# Nanobody substitutions against a YdhG-like domain

The target was a YdhG-like domain-containing protein from unclassified Bacteroidota.

Target sequence: MLGKYNHVDEYMQHLPSWMQPVFNQVRMLLLTFPEVTEKIRYNTPFYDCNGKMMIYFTVFQKTKLVLGFCNGYLLTDDVGILLHNQKQKYIRHWEFMHGAFIQDELLVQYIQQAINVSIHLQQTKHERKTR

Starting nanobody: QVQLQESGGGLVQPGGSLRLSCAASGTGSSGLYMGWYRQAPGKERELVASIILPNDIDYAESVEGRFTISRDNVKNTLYLQMNSLKPEDTAMYYCRDESFNSWGQGTQVTVSS

In silico complex, binder last:
């Protein structure tokens, strides 16, 4: 059986040491939003919007810390920070490499967009299903 | 230290079905970012199907509509349901954990009369 993390703090402590301050900085910004709840899914930190998957962390090849946007295809990315893998239809990744600097204001803008998208999708599904 | 074990390969007639399984074990594996690849003799290894999160699934054009990737998070197992098999599907099939770049040893699928 896979070793399971009980809490996001345990997950963070198993990251490469250089990733830990970046992880904590992004995590703290996510948790400033009242719509956002933190939980472990797939042994990975997820940040749900009103109970629906929105944002997650992952690691790619132990060299990149990744912030994944579940509905990233719907975000406006004028800066070009979100990576588009040709084979990924919905998810977009913001990758952090060793030595990355983060502008908190830019990150907040993307998080706010993701929240807005998530709420919109939830409202349209709800309105369609209410008679 | 993710370990992957594939199973379910074998010999099948054209039009038949097989279900491949990939059991993941070890510490640090998330199962979040998984894929199936195949390599026929003399060819490069190619992506067959990948899954990230519940809704982002990608299939190679040659298998779309015939193959289905899925997973069971309780058993921590990745599946590839292969229907309407064709001789060109003959290959060694590999499971991959994309996050850790970990590969299984592969399971042989042979589609032949």
């Amino acid at each position: 059986m896979l070793g399971k993390y009980n809490h996001v703090d345990e997950y963070m402590q198993h990251l490469p040491s250089w990733m830990q301050p970046v992880f904590n900085q992004v995590r703290m910004l996510l948790l400033t939003f009242p719509e956002v709840t933190e939980k472990i899914r797939y042994n990975t930190p997820f940040y749900d919007c009103n109970g629906k998957m929105m944002i997650y962390f992952t690691v790619f090849q132990k060299t990149k810390l990744v912030l994944g946007f579940c509905n990233g295809y719907l975000l406006t990315d004028d800066v070009g920070i979100l990576l588009h893998n040709q084979k990924q239809k919905y998810i977009r990744h913001w990758e952090f490499m060793h030595g990355a600097f983060i502008q908190d204001e830019l990150l907040v803008q993307y998080i706010q967009q993701a929240i807005n998208v998530s709420i919109h999708l939830q409202q349209t599904k709800h309105e369609r299903k209410t008679r | 230290q993710v370990q992957l074990q594939e199973s379910g390969g074998g010999l099948v007639q054209p039009g038949g079905s097989l279900r491949l399984s990939c059991a993941a074990s070890g510490t640090g594996s998330s199962g979040l970012y998984m894929g199936w690849y195949r390599q026929a003799p003399g060819k490069e290894r190619e992506l067959v199907a990948s899954i990230i999160l519940p809704n982002d699934i990608d299939y190679a054009e040659s298998v779309e509509g015939r193959f289905t990737i899925s997973r069971d998070n309780v058993k921590n197992t990745l599946y590839l349901q292969m229907n309407s098999l064709k001789p060109e599907d003959t290959a060694m099939y590999y499971c991959r954990d994309e996050s850790f770049n970990s590969w299984g040893q592969g399971t042989q699928v042979t589609v032949s009369s």

All structures and binding effects here were computed, not measured, and may be mistaken.

## S to T at position 30, D to I at position 56

This pair of nanobody substitutions came out behind the starting design in the prediction. S30 had only grazed the target, whereas D56, in CDR2, had hydrogen-bonded to the backbone of target K89, Y90 and I91. No reliable pose emerged. Isoleucine's side chain cannot make those bonds, a plausible cause, though neither substitution was tested alone.

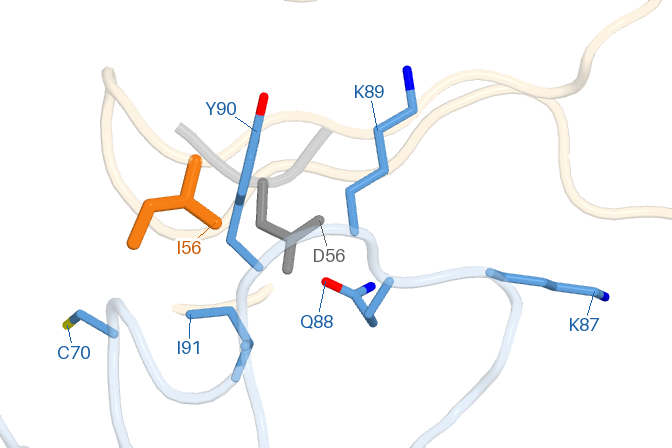
D to I at position 56, with the old side chain gray, the new one orange and target residues, including K89, Y90 and I91, blue. Here and below, any dashes link polar atoms that lie close in one sampled model; only those that persist from model to model count as bonds in the text.

## L to Y at position 32

Computed binding went down with tyrosine at this CDR1 position, so the starting design remained the running best. L32 had rested against target Y42, F46 and Y56. The new design could not be placed confidently; perhaps the larger ring crowded these aromatics.

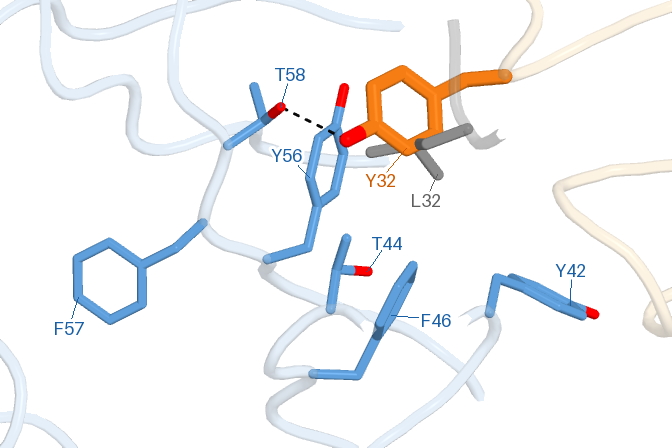
L to Y at position 32, with target Y42, F46 and Y56.

## G to I at position 28, D to S at position 58

Predicted binding was far stronger with this pair, which became the running best. Position 28 remained peripheral, brushing target K4 and N43 instead of Y5, and S58 lay against target K87 as the aspartate had. Elsewhere, binder I57 gained a backbone hydrogen bond to target K89, and binder S99 met target F60. The binder may have settled more snugly, but neither substitution could be credited separately.

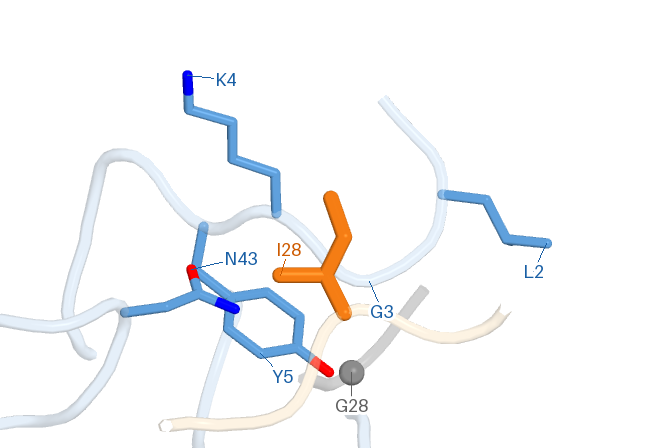
G to I at position 28, with target K4, Y5 and N43.

## N to V at position 101

This CDR3 substitution was expected to hurt binding and was dropped. Valine packed against target Q61, which asparagine had hardly reached. Other contacts shifted both ways, but binder D56 lost its packing with target K89 and binder I57 its hydrogen bond there, possibly outweighing the gains.

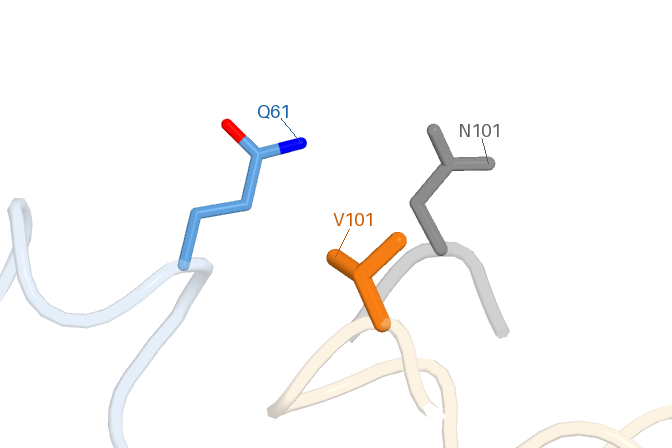
N to V at position 101, with target Q61.

## L to I at position 32, S to L at position 99

Together these came out far behind in the prediction and were discarded. L32 had contacted target Y42, T44, F46 and Y56, while S99 had touched target F60 and formed a backbone-to-backbone hydrogen bond with Q61. With two sites changed and no dependable pose, the cause was unresolved.

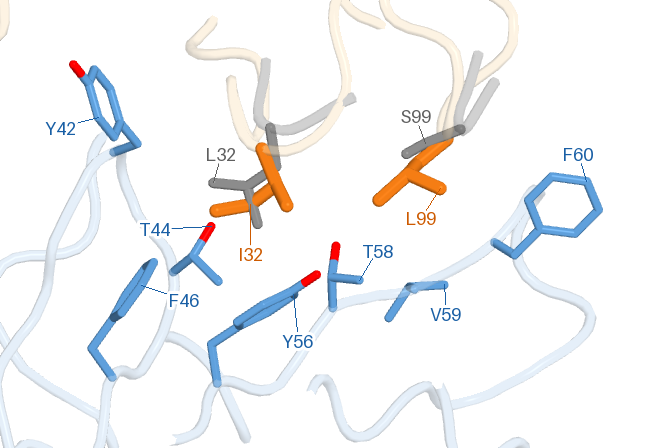
L to I at position 32 and S to L at position 99, with target Y42, Y56 and F60.

## N to I at position 55

Computed binding went up, making this design the running best. Asparagine had only skimmed target Y90, but isoleucine nestled against M53, C70, Y90 and I91. Covering this largely nonpolar patch probably made up for two losses: binder L53's contact with target I91 and binder I57's hydrogen bond to target K89.

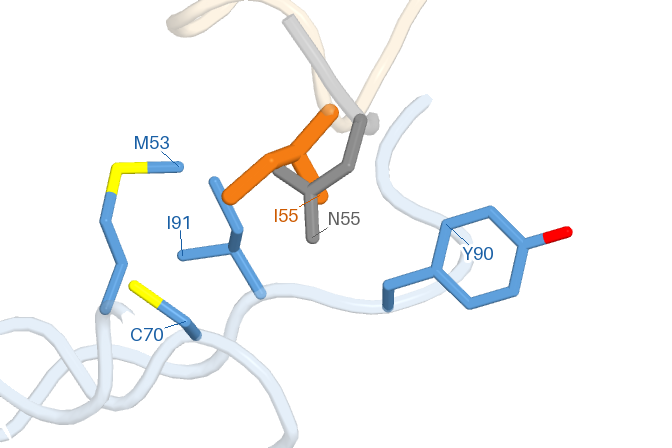
N to I at position 55, with target M53, C70, Y90 and I91.

## S to D at position 99

Predicted binding was weaker with aspartate, so serine stayed. Both the contact with target F60 and the backbone bond to Q61 survived, so the contacts did not explain the decline. Placing a charge beside a nonpolar ring may have been costly.

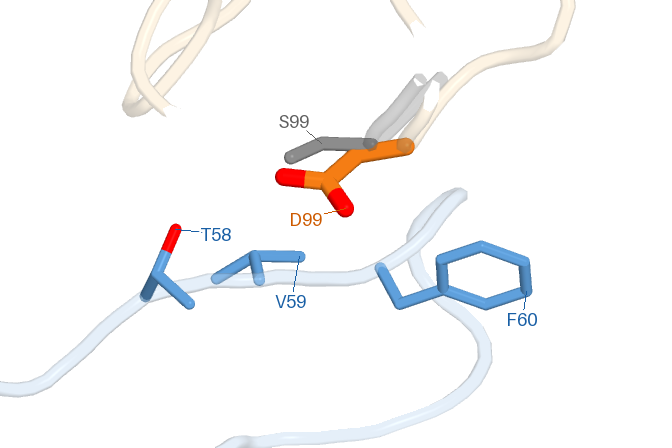
S to D at position 99, with target T58, V59 and F60.

## S to F at position 29

This substitution left computed binding about level and was not kept. Serine had lightly touched target N43, whereas phenylalanine reached Y11, H14, L15 and V59. The added packing brought no clear benefit, for reasons the contacts did not reveal.

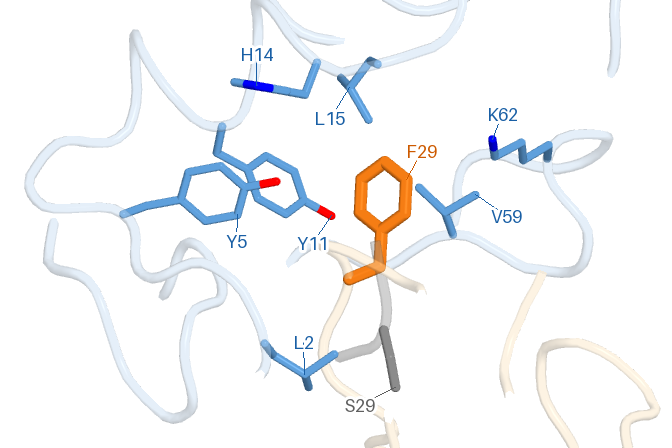
S to F at position 29, with target Y11, H14, L15 and V59.

## L to F at position 53, S to L at position 99

Computed binding went down sharply, and the running best stood. L53 had sat among target Y42, F46 and Y56, and S99 beside F60 and Q61. No trustworthy pose was found, and either larger side chain might have crowded its site. Leucine at 99 was now common to two steep declines, making it suspect without isolating it.

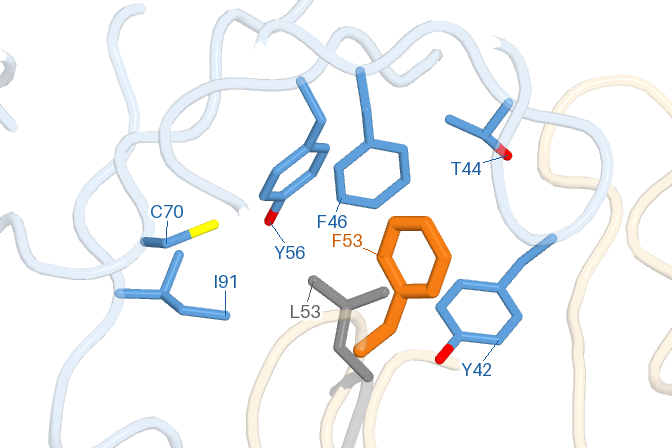
L to F at position 53, with target Y42, F46 and Y56.

## I to G at position 55

Glycine was expected to hurt binding greatly, so isoleucine was retained. Packing against target M53, C70, Y90 and I91 dwindled to a faint touch on Y90. This supported the inference that the patch rewarded a nonpolar side chain, although glycine may also have loosened CDR2.

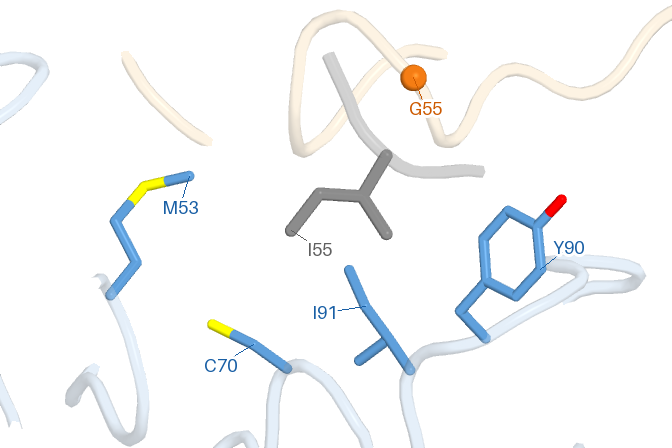
I to G at position 55, with target M53, C70, Y90 and I91.

## D to S at position 56, S to G at position 58

Predicted binding was far weaker, and neither substitution was kept. D56 had gripped the backbone of target K89, Y90 and I91, while S58 had scarcely met K87. The new pose was uncertain. Serine, shorter and uncharged, probably could not replace the aspartate's hydrogen bonds, though the glycine may have contributed.

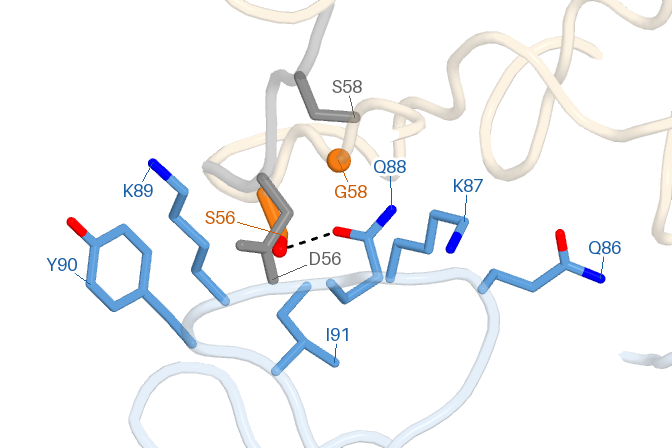
D to S at position 56 and S to G at position 58, with target Q86 through I91.

## L to I at position 32

Alone, this substitution came out ahead in the prediction and entered the running best. Leucine had packed against target Y42, T44 and Y56; isoleucine only brushed these and T58. However, binder I28 gained packing with target Y5 and L15, and binder S29 a hydrogen bond to target Y11, suggesting that CDR1 had reseated favorably. The result also cast more suspicion on leucine at 99 in the earlier pairing, although the background differed.

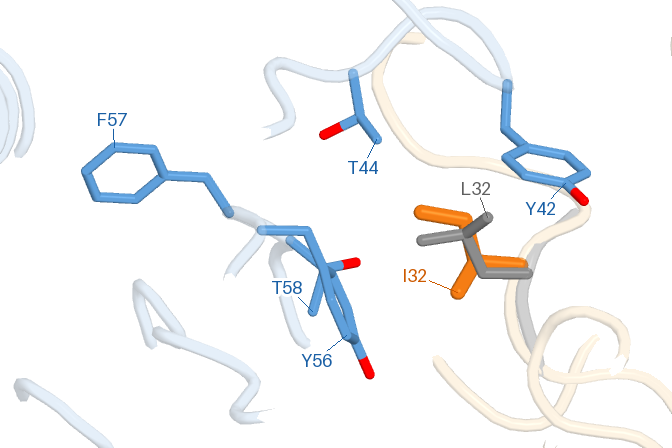
L to I at position 32, with target Y42, T44, Y56 and T58.

## L to M at position 53, S to V at position 99

This design fell far behind in the prediction and was set aside. M53 kept leucine's contacts with target Y42, F46 and Y56. V99 still touched target F60 but lost the backbone bond to Q61. The pose shifted, and binder I28 left target Y11, H14 and L15. Branched valine may have disturbed the backbone pairing, but methionine could not be ruled out.

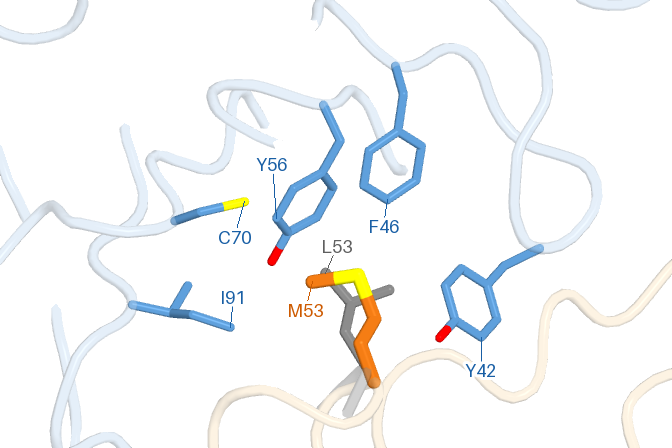
L to M at position 53, with target Y42, F46 and Y56.

## S to F at position 29, alongside I32

Computed binding went down this time, and serine stayed. By now S29 hydrogen-bonded to target Y11 and T44 and lay against T58. Phenylalanine traded these for target L2, while binder I28 lost target Y11 and L15. A formerly neutral substitution had probably become costly because the serine now had partners to lose.

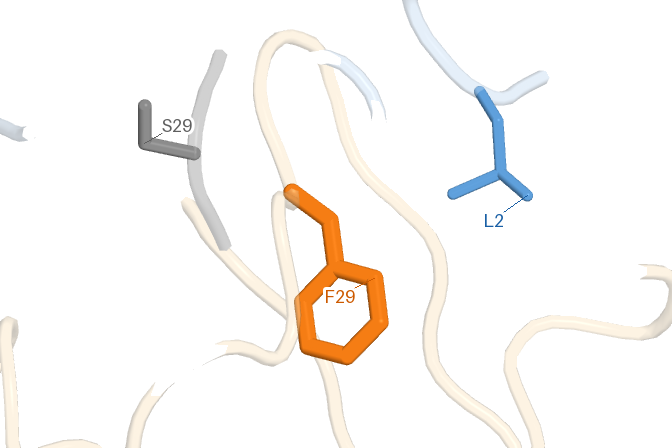
S to F at position 29, with target L2 and the old binder laid onto the new pose.

## I to Y at position 52, F to Y at position 100

Predicted binding was stronger, and both tyrosines joined the running best. Y52 kept isoleucine's contacts with target Q88 and I91 and added packing and hydrogen bonds with Y56 and H93, which suited a ring tipped with a hydroxyl. Y100 touched target Q61 and K62 rather than V59 and Q61. Binder T27 and Y37 gained hydrogen bonds to target K62 and K87, respectively, although binder R96 brought a like charge near that same K87. The substitutions' shares could not be separated.

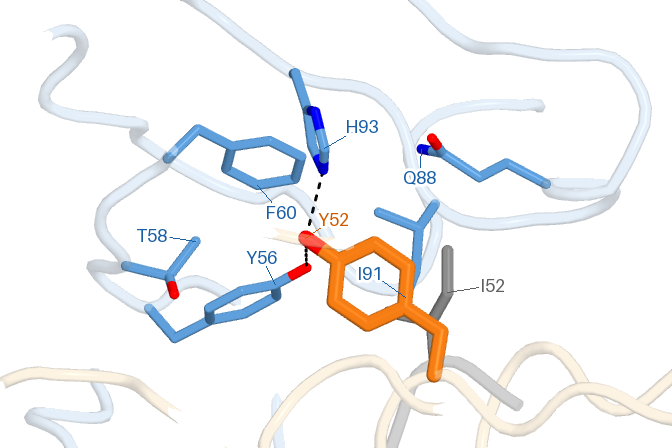
I to Y at position 52, with target Y56, Q88, I91 and H93.

## The resulting nanobody

That last design was the best overall, far ahead of the start in the prediction. It carried I28, I32, Y52, I55, S58 and Y100.

Final sequence: QVQLQESGGGLVQPGGSLRLSCAASGTISSGIYMGWYRQAPGKERELVASIYLPIDISYAESVEGRFTISRDNVKNTLYLQMNSLKPEDTAMYYCRDESYNSWGQGTQVTVSS

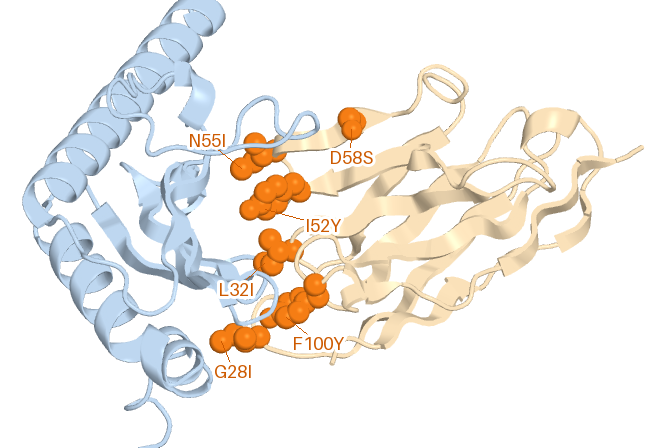
The whole final complex, with the target pale blue, the binder pale orange and side chains that differ from the start as orange spheres.

## What the predictions favored

In CDR2, the predictions favored aspartate at 56 to bond with the backbone of target K89 through I91, and nonpolar isoleucine at 55 to cover target M53, C70, Y90 and I91. Leucine at 53 fitted the target's aromatic cluster of Y42, F46 and Y56. Tyrosine at 52, tested only with tyrosine at 100, offered both packing and hydrogen bonds.

In CDR1, they favored isoleucine at 32, with a nonpolar side chain at 28 against target Y11, H14 and L15, and a small hydroxyl-bearing one at 29 to bond with Y11. In CDR3, small, neutral serine at 99 suited the backbone pairing with target Q61.

The changes to avoid were tyrosine at 32, glycine at 55, valine at 101 and phenylalanine at 29 once serine was bonded there. Every design replacing binder L53, D56 or S99 also had weaker predicted binding, although only aspartate at 99 was tested alone.